# Reviewing a nanobody interface on a Bacillales amidase domain protein

The target is an amidase domain-containing protein from Bacillales. The site is mostly loops, with some helical surface, and mixes aromatic side chains with charged ones.

Target sequence: MTYDRQKAVSYANMWWNKPNPQYIYFGNEDCTNYVSQCLYAGGAPMKYWKDRNTGWWYRFSSPPSYSFSWAVAHSLKVFLEKSISGVKGVPVEHPQQLEAGDVICYDFDGDGRWQHNALVVGFNARGEPLINTHSYNRTHAHWALRDSPAHTAKTKYAFFHIVI

Starting nanobody: QVQLVETGGGLVQPGGSLKLSCAASGSISSFAETGWYRQAPGKQRELVATMNTIDRKYSEDSVKGRFTISRDNAKNTVYLQMNSLKPEDTAVYYCNALRLFFGAFEYWGQGTQVTVSS

Folding the sequences together gives this model.
């Protein structure tokens, strides 16, 4: 099974400015839930467990349920970094090494707490990644998010090349 | 540290009603999601109803139309109104709350017994 980057990006572009009604929606804190949906649309298999701290999963039952790695920015970052089966994040050092469908994680305060995630959807004329995210909803925004009110001089990035 | 305390359980006849309350020691407006689980003897705990900070509500199919989740942010309390109770609703009901942002954590109450006599 291969990660379908075109399907992930197509999903990201369809839902960047509105919630998909098939999923729970967190309002102002939806960035990780949105990125997880993009990864799943690209064919990332869920890794189910009976507790929320383990795996990466979303159950479409009513009420829906989900792992912390599905919905929490820090938990997704840690999951992608440590995953050895299913969806994985291979760290790369520079944003120019990313491809469409890859994930960027953000530590805006530089304190080791990862606060935000985004999906790479394209590149500008200089070859720099452009991202989609929720809360604030952004499409084709510059990867660095220097215009975000959350951005600080201490901001750190984690660049993940997604593989299945 | 947040504590959740359930009240309002008890013994009720089939077709009766109960309203469960879950009082939080801190602000419930900071939780991404609050909800109710139940566990009948010998069964796995199951998720019954949830709501989030933007008032989206979900409930399991067997209780839809009968159970309603609600919240009062000023009182830091989550409610479960249970109508048309059936013997299969007999269980310990647990309040649950999720903090998802700025540290992921799940809080549980001690549970309150609901018994529907047949």
């Amino acid at each position: 099974m291969t990660y379908d980057r075109q399907k992930a990006v197509s999903y990201a572009n369809m839902w960047w400015n509105k919630p998909n009604p098939q999923y729970i929606y967190f309002g102002n804190e939806d960035c990780t839930n949105y990125v997880s949906q993009c990864l799943y649309a690209g064919g990332a298999p869920m890794k189910y467990w009976k507790d929320r701290n383990t795996g990466w999963w979303y159950r479409f039952s009513s009420p829906p349920s989900y792992s912390f790695s599905w919905a929490v920015a820090h938990s997704l970052k840690v999951f992608l970094e440590k995953s050895i089966s299913g969806v994985k994040g291979v760290p790369v050092e520079h944003p120019q090494q990313l491809e469409a469908g890859d994930v960027i994680c953000y530590d805006f305060d530089g304190d080791g707490r990862w606060q935000h995630n985004a999906l790479v959807v394209g590149f500008n004329a200089r070859g720099e990644p452009l991202i989609n995210t929720h809360s604030y909803n952004r499409t084709h925004a510059h990867w660095a998010l220097r215009d975000s009110p959350a951005h600080t001089a201490k901001t750190k990035y984690a660049f993940f090349h997604i593989v299945i | 540290q947040v504590q959740l305390v359930e009240t309002g359980g008890g013994l009720v006849q089939p077709g009766g009603s109960l309203k469960l309350s879950c009082a939080a020691s801190g602000s419930i407006s900071s939780f991404a999601e609050t909800g109710w689980y139940r566990q009948a003897p010998g069964k796995q705990r199951e998720l019954v109803a949830t709501m989030n900070t933007i008032d989206r509500k979900y409930s399991e199919d067997s209780v839809k139309g009968r159970f309603t989740i609600s919240r009062d942010n000023a009182k830091n309390t989550v409610y479960l109104q249970m109508n048309s109770l059936k013997p299969e609703d007999t269980a310990v009901y647990y309040c649950n709350a999720l903090r998802l942002f700025f540290g992921a954590f799940e809080y549980w109450g001690q549970g309150t017994q609901v018994t529907v006599s047949s």

All structures and outcomes here are computed, and none has been confirmed by experiment. Numbering is sequential along each chain, not an antibody scheme.

Initially, the nanobody's CDR2 lies against target Ile24, Tyr25 and Pro63, while CDR3 reaches target Phe26, Glu29, Arg52 and Phe68. Each round makes replacements in the incumbent, the best nanobody so far.

## Round 1: E33L/N52D/F102W

E33L/N52D/F102W is predicted to bind more tightly. In CDR1, Glu33 hydrogen-bonded to target Tyr66, whereas Leu33 settles against target Ile24 and Phe26, plausibly suiting their nonpolar surfaces. Asp52 rests against target Tyr25 without Asn52's backbone hydrogen bond. In CDR3, Phe102 only grazed target Arg113; the larger Trp102 contacts target Arg113 and Gln115 and forms a main-chain hydrogen bond with His74. The pose also shifts, so credit cannot be apportioned. This becomes the incumbent.

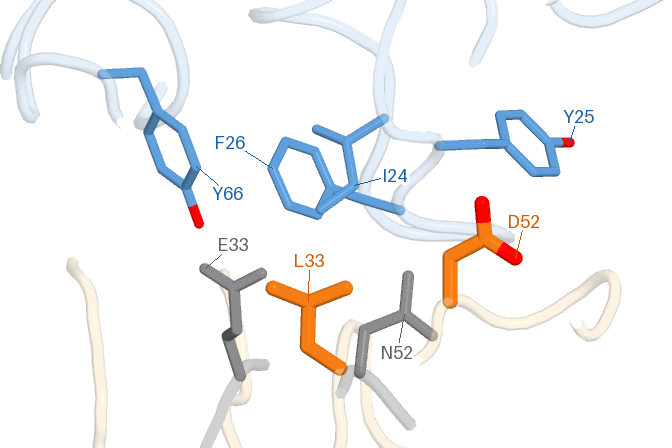
E33L and N52D near target Ile24, Tyr25, Phe26 and Tyr66, with old side chains gray, new ones orange and target residues blue. In every panel, a dashed line is a polar contact in that particular model; the discussion ignores those that don't recur across predictions.

## Round 2: S59F/L100K/A104I

Predicted affinity decreases sharply with S59F/L100K/A104I, and the complex cannot be modelled reliably. Lysine puts charge where Leu100 met target Phe26, and isoleucine may crowd Ala104's contact with target Phe68.

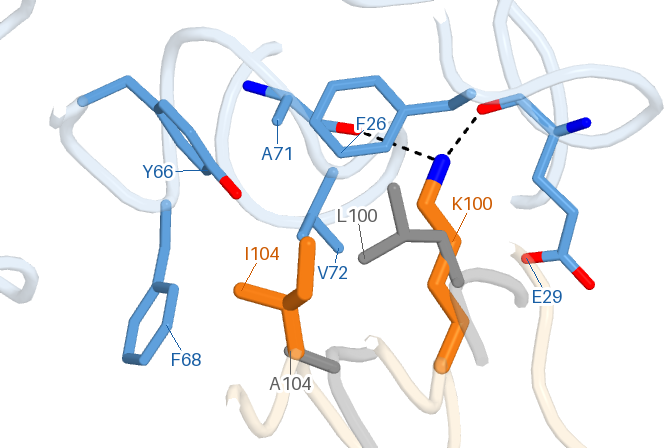
L100K and A104I near target Phe26, Glu29 and Phe68.

## Round 3: L98Y/F101I/E106L

L98Y/F101I/E106L is a much poorer predicted binder, with no dependable pose. All three original CDR3 residues only skimmed the target, so their contacts do not explain the loss.

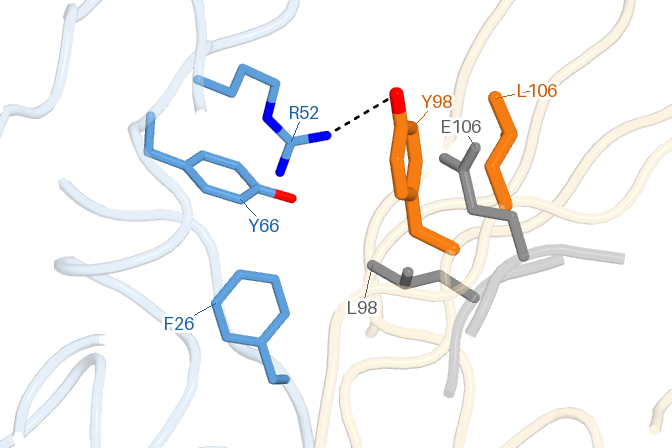
L98Y and E106L near target Phe26, Arg52 and Tyr66.

## Round 4: D52S/R56K/S59T

D52S/R56K/S59T underperforms badly in silico, leaving its placement uncertain. In CDR2, Asp52 lay against target Tyr25, and Arg56 hydrogen-bonded to the backbone of target Pro21 and Tyr23. Shorter side chains could disturb either contact.

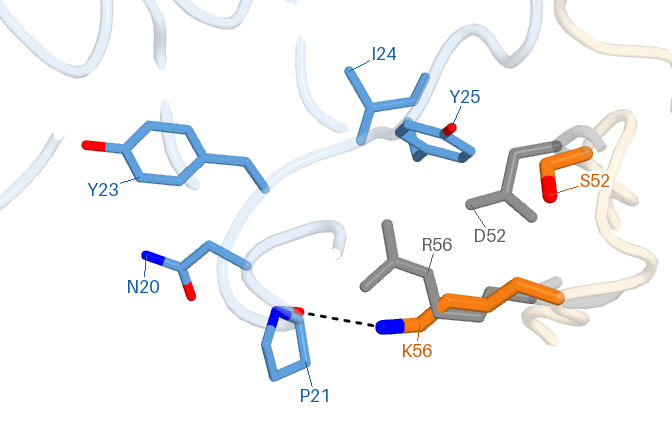
R56K and D52S near target Pro21, Tyr23 and Tyr25.

## Round 5: S30R/A32G/R99G

S30R/A32G/R99G is predicted to bind far more weakly and has no trustworthy pose. The glycines remove the methyl of Ala32, which sat by target Phe26 and Glu29, and Arg99's salt bridge to target Glu29. They may also loosen CDR1 and CDR3.

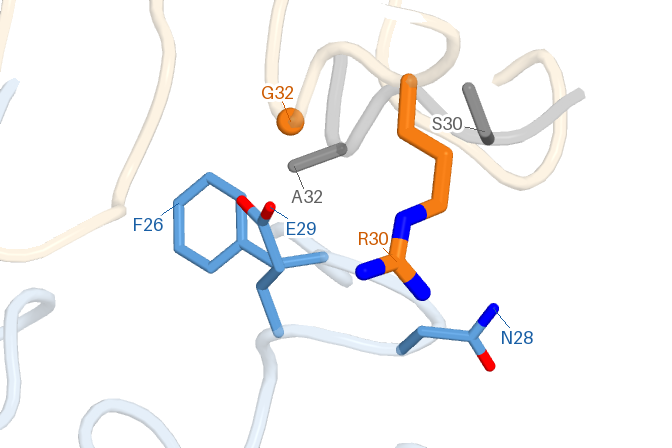
A32G and S30R near target Phe26, Asn28 and Glu29.

## Round 6: L33F/L100Y/A104V

L33F/L100Y/A104V is predicted to bind much worse, without a settled pose. Leu33 and Leu100 both touched target Phe26, and two added rings may overfill that space.

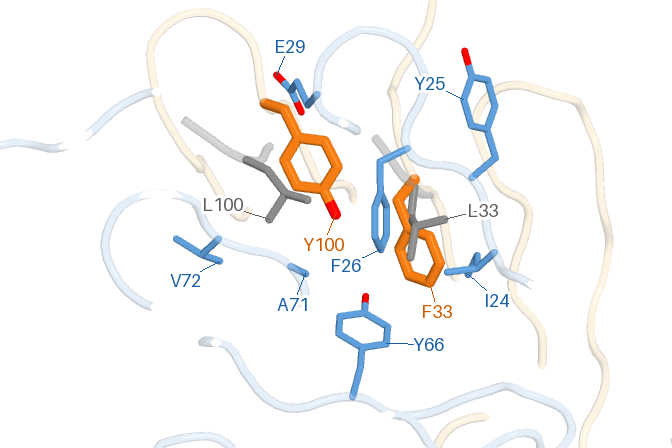
L100Y and L33F, laid onto the incumbent's pose, near target Ile24, Phe26 and Glu29.

## Round 7: R56K/Y58H/L98M

With R56K/Y58H/L98M, predicted affinity is essentially unchanged. Lys56 preserves the hydrogen bonds to the backbone of target Pro21 and Tyr23, so lysine can serve here. His58 keeps Tyr58's contacts with target Pro63 and Pro64 but loses Ile24, while flexible Met98 reaches target Phe26. The incumbent stays.

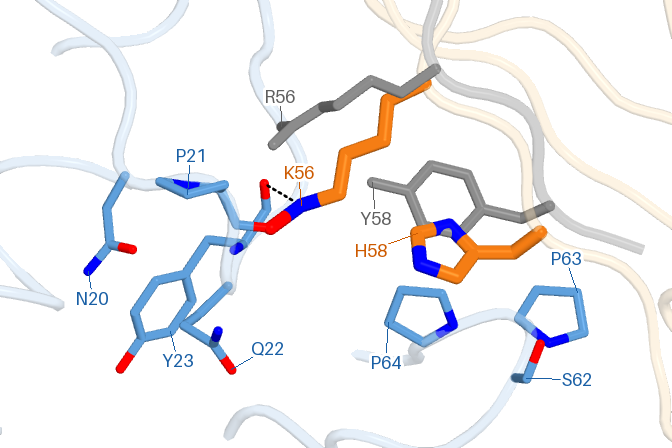
R56K and Y58H near target Pro21, Tyr23, Pro63 and Pro64.

## Round 8: D52L/Y58F/R99K

D52L/Y58F/R99K underperforms heavily in silico, and its pose is unresolved. It removes Asp52's carboxylate beside target Tyr25, Tyr58's hydroxyl near target Pro63, and the guanidinium that Arg99 offered target Glu29. Their effects cannot be separated.

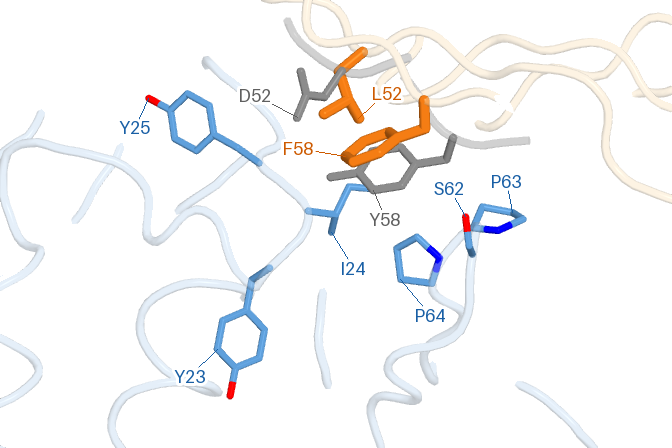
Y58F and D52L near target Ile24, Tyr25, Pro63 and Pro64.

## Round 9: S30P/D52N/L98Y

S30P/D52N/L98Y is a far poorer predicted binder, again lacking a reliable pose. Proline constrains CDR1 near target Glu29, Asn52 restores the neutral starting residue, and Tyr98 may be too bulky beside target Phe26 and Tyr66.

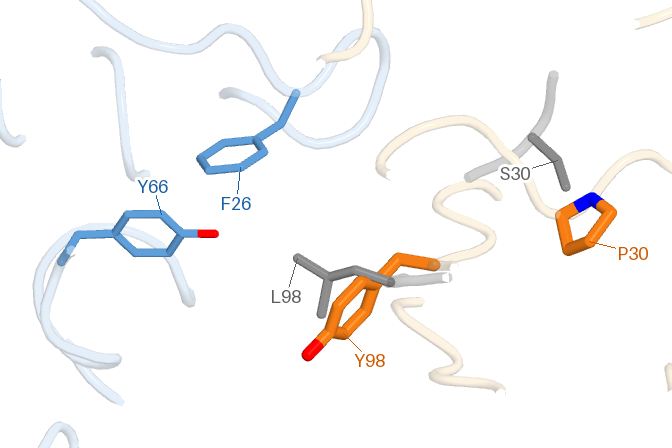
L98Y and S30P, laid onto the incumbent's pose, near target Phe26 and Tyr66.

## Round 10: S59L/L100V/W102Q

Predicted affinity decreases steeply for S59L/L100V/W102Q, whose placement is doubtful. Valine has less reach than Leu100 toward target Phe26, and glutamine lacks the broad ring that Trp102 laid against target Arg113 and Gln115. Either could cost buried surface.

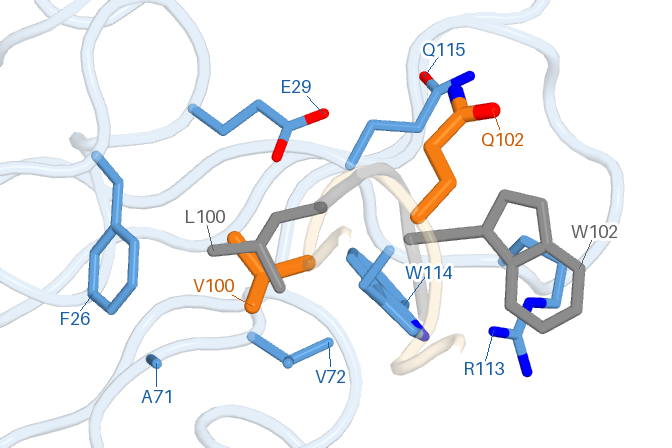
L100V and W102Q near target Phe26, Glu29, Arg113 and Gln115.

## Round 11: L33F/L98F/F101Y

L33F/L98F/F101Y is predicted to bind far worse, with no credible pose. Rings replace two leucines near target Phe26, again suggesting crowding, although Tyr101's added hydroxyl could contribute.

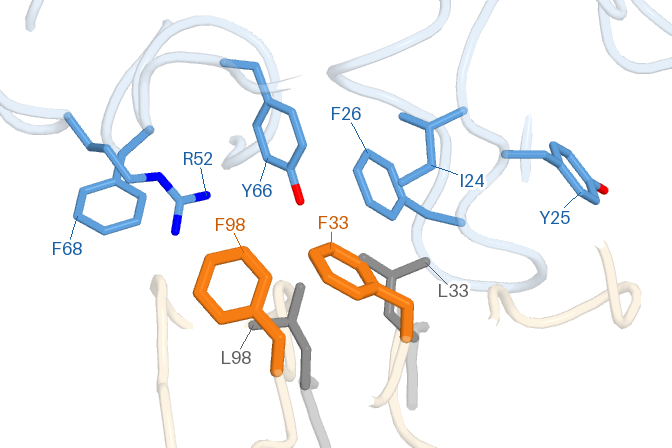
L33F and L98F near target Ile24, Phe26, Tyr66 and Phe68.

## Round 12: T53S/Y58F/L98N

T53S/Y58F/L98N is predicted to bind much more weakly. Phe58 retains contact with target Ile24, Pro63 and Pro64. Ser53 loses Thr53's close fit against target Gly27 but adds hydrogen bonds to Tyr25, and polar Asn98 no longer brushes target Phe26 or Tyr66. These modest changes hardly explain so large a drop.

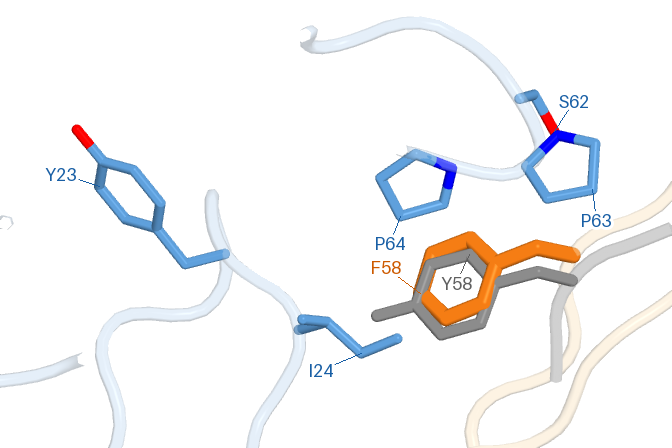
Y58F near target Ile24, Pro63 and Pro64.

## Round 13: R56K/R99K/G103K

R56K/R99K/G103K outperforms the incumbent in silico and takes its place. Lys56 hydrogen-bonds only to the backbone of target Pro21, Lys99 gives up the salt bridge to target Glu29, and Lys103, like the glycine, just grazes target Val72. Any benefit may be indirect: Phe101 now meets target Gln115, Trp102 leans on target His74, and Asp52 hydrogen-bonds to the backbone of target Tyr25.

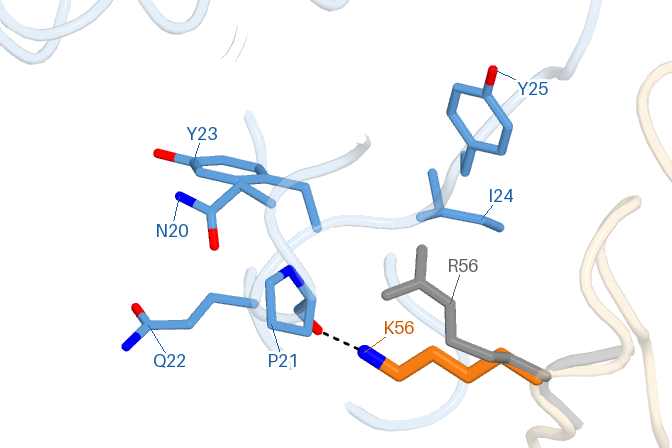
R56K near target Pro21, Gln22 and Tyr23.

## Round 14: S30T/I54D/K56N

S30T/I54D/K56N is a much poorer predicted binder. Asp54 largely loses Ile54's nonpolar contact with target Tyr25, and the shorter Asn56 no longer reaches target Pro21. Thr30 stays peripheral, so the CDR2 losses seem the likelier cause.

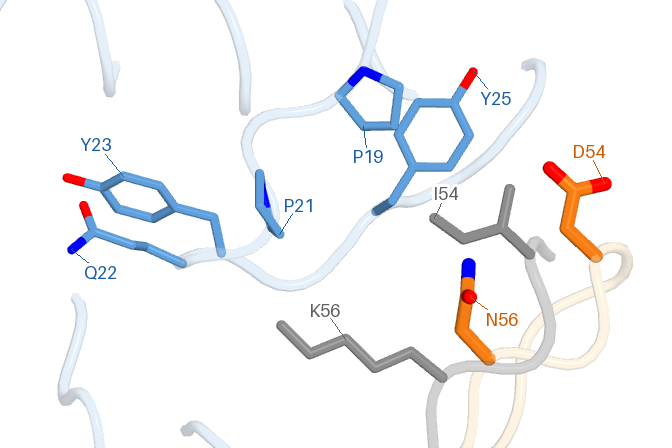
K56N and I54D near target Pro21, Tyr23 and Tyr25.

## Round 15: T34V/Y58S/L100I

Predicted affinity increases with T34V/Y58S/L100I, which becomes the incumbent. Ser58 trades Tyr58's contacts with target Ile24 and Pro64 for a hydrogen bond to Ser62, while keeping Pro63. Ile100 retains target Phe26 and Glu29 and adds Val72, perhaps because its branching fits better. Val34, like Thr34, makes no lasting target contact. Elsewhere, Thr53 gains hydrogen bonds to the backbone of target Tyr25.

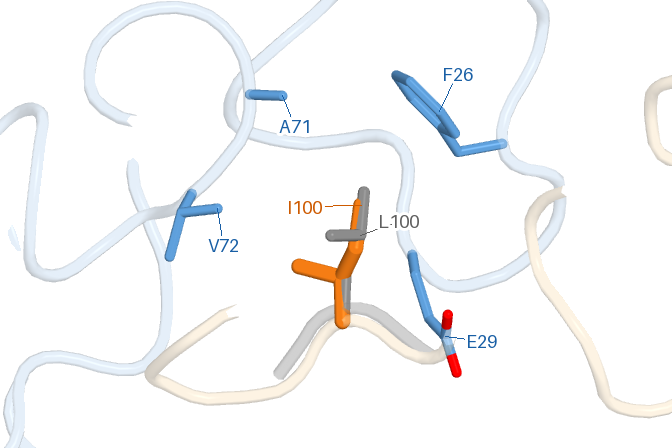
L100I near target Phe26, Glu29 and Val72.

## Round 16: S58Y/L98R/F101L

S58Y/L98R/F101L underperforms severely in silico, with no reliable pose. Tyr58 removes the serine hydroxyl that bonded to target Ser62, Arg98 brings charge beside target Phe26, and Leu101 removes the ring that met target Gln115. Earlier incumbents tolerated Tyr58, which points toward the CDR3 replacements.

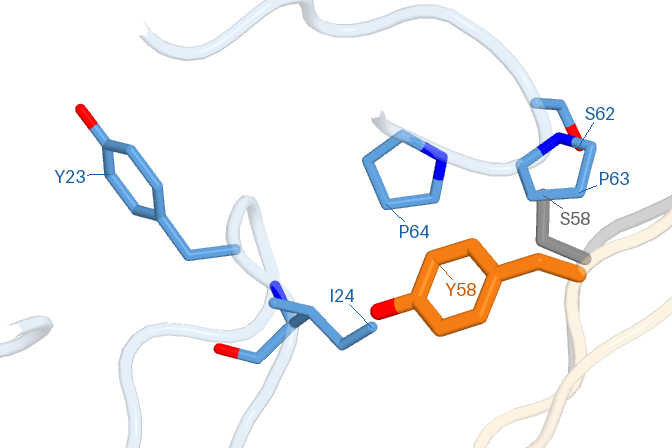
S58Y near target Ser62, Pro63 and Pro64.

## The resulting design

The best design comes from round 15 and carries forward the replacements of rounds 1 and 13. It is predicted to bind far more tightly than the start, with a confidently modelled interface.

Final nanobody: QVQLVETGGGLVQPGGSLKLSCAASGSISSFALVGWYRQAPGKQRELVATMDTIDKKSSEDSVKGRFTISRDNAKNTVYLQMNSLKPEDTAVYYCNALKIFWKAFEYWGQGTQVTVSS

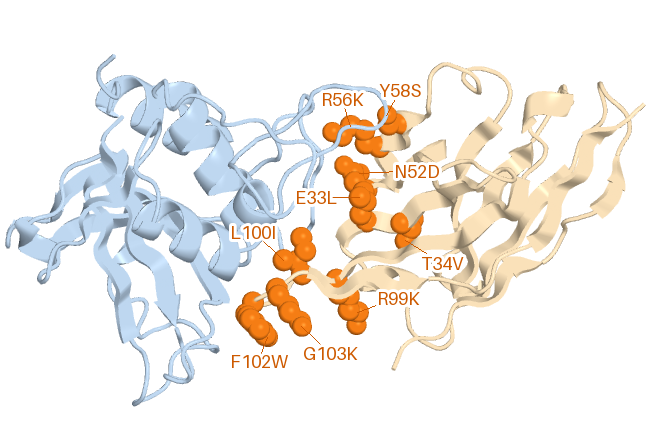
The final complex, with the target pale blue, the nanobody pale orange and side chains that differ from the start as orange spheres.

## What this target wants

No replacement was tested alone, so these preferences are inferences.

Around target Phe26, the predictions favor moderately sized aliphatic side chains: nanobody Ala32, Leu33, Leu98 (methionine is tolerated) and Ile100 or Leu100. Nearby, small Ala104 meets target Phe68.

Along target Pro21 to Gly27, they favor backbone hydrogen bonds from nanobody Asp52, Thr53 and a long, basic residue at 56, with nonpolar Ile54 against target Tyr25. Serines at nanobody 58 and 59 suit target Ser62.

In CDR3, they favor aromatic Phe101 and Trp102 against target His74, Arg113 and Gln115. Nanobody Glu106 pairs with target Arg52, whereas the salt bridge from position 99 appears dispensable.

The predictions disfavor nanobody combinations with rings at 33, 98 or 100, charge at 98 or 100, larger residues at 59 or 104, loss of Asp52, or short polar residues at 54 and 56.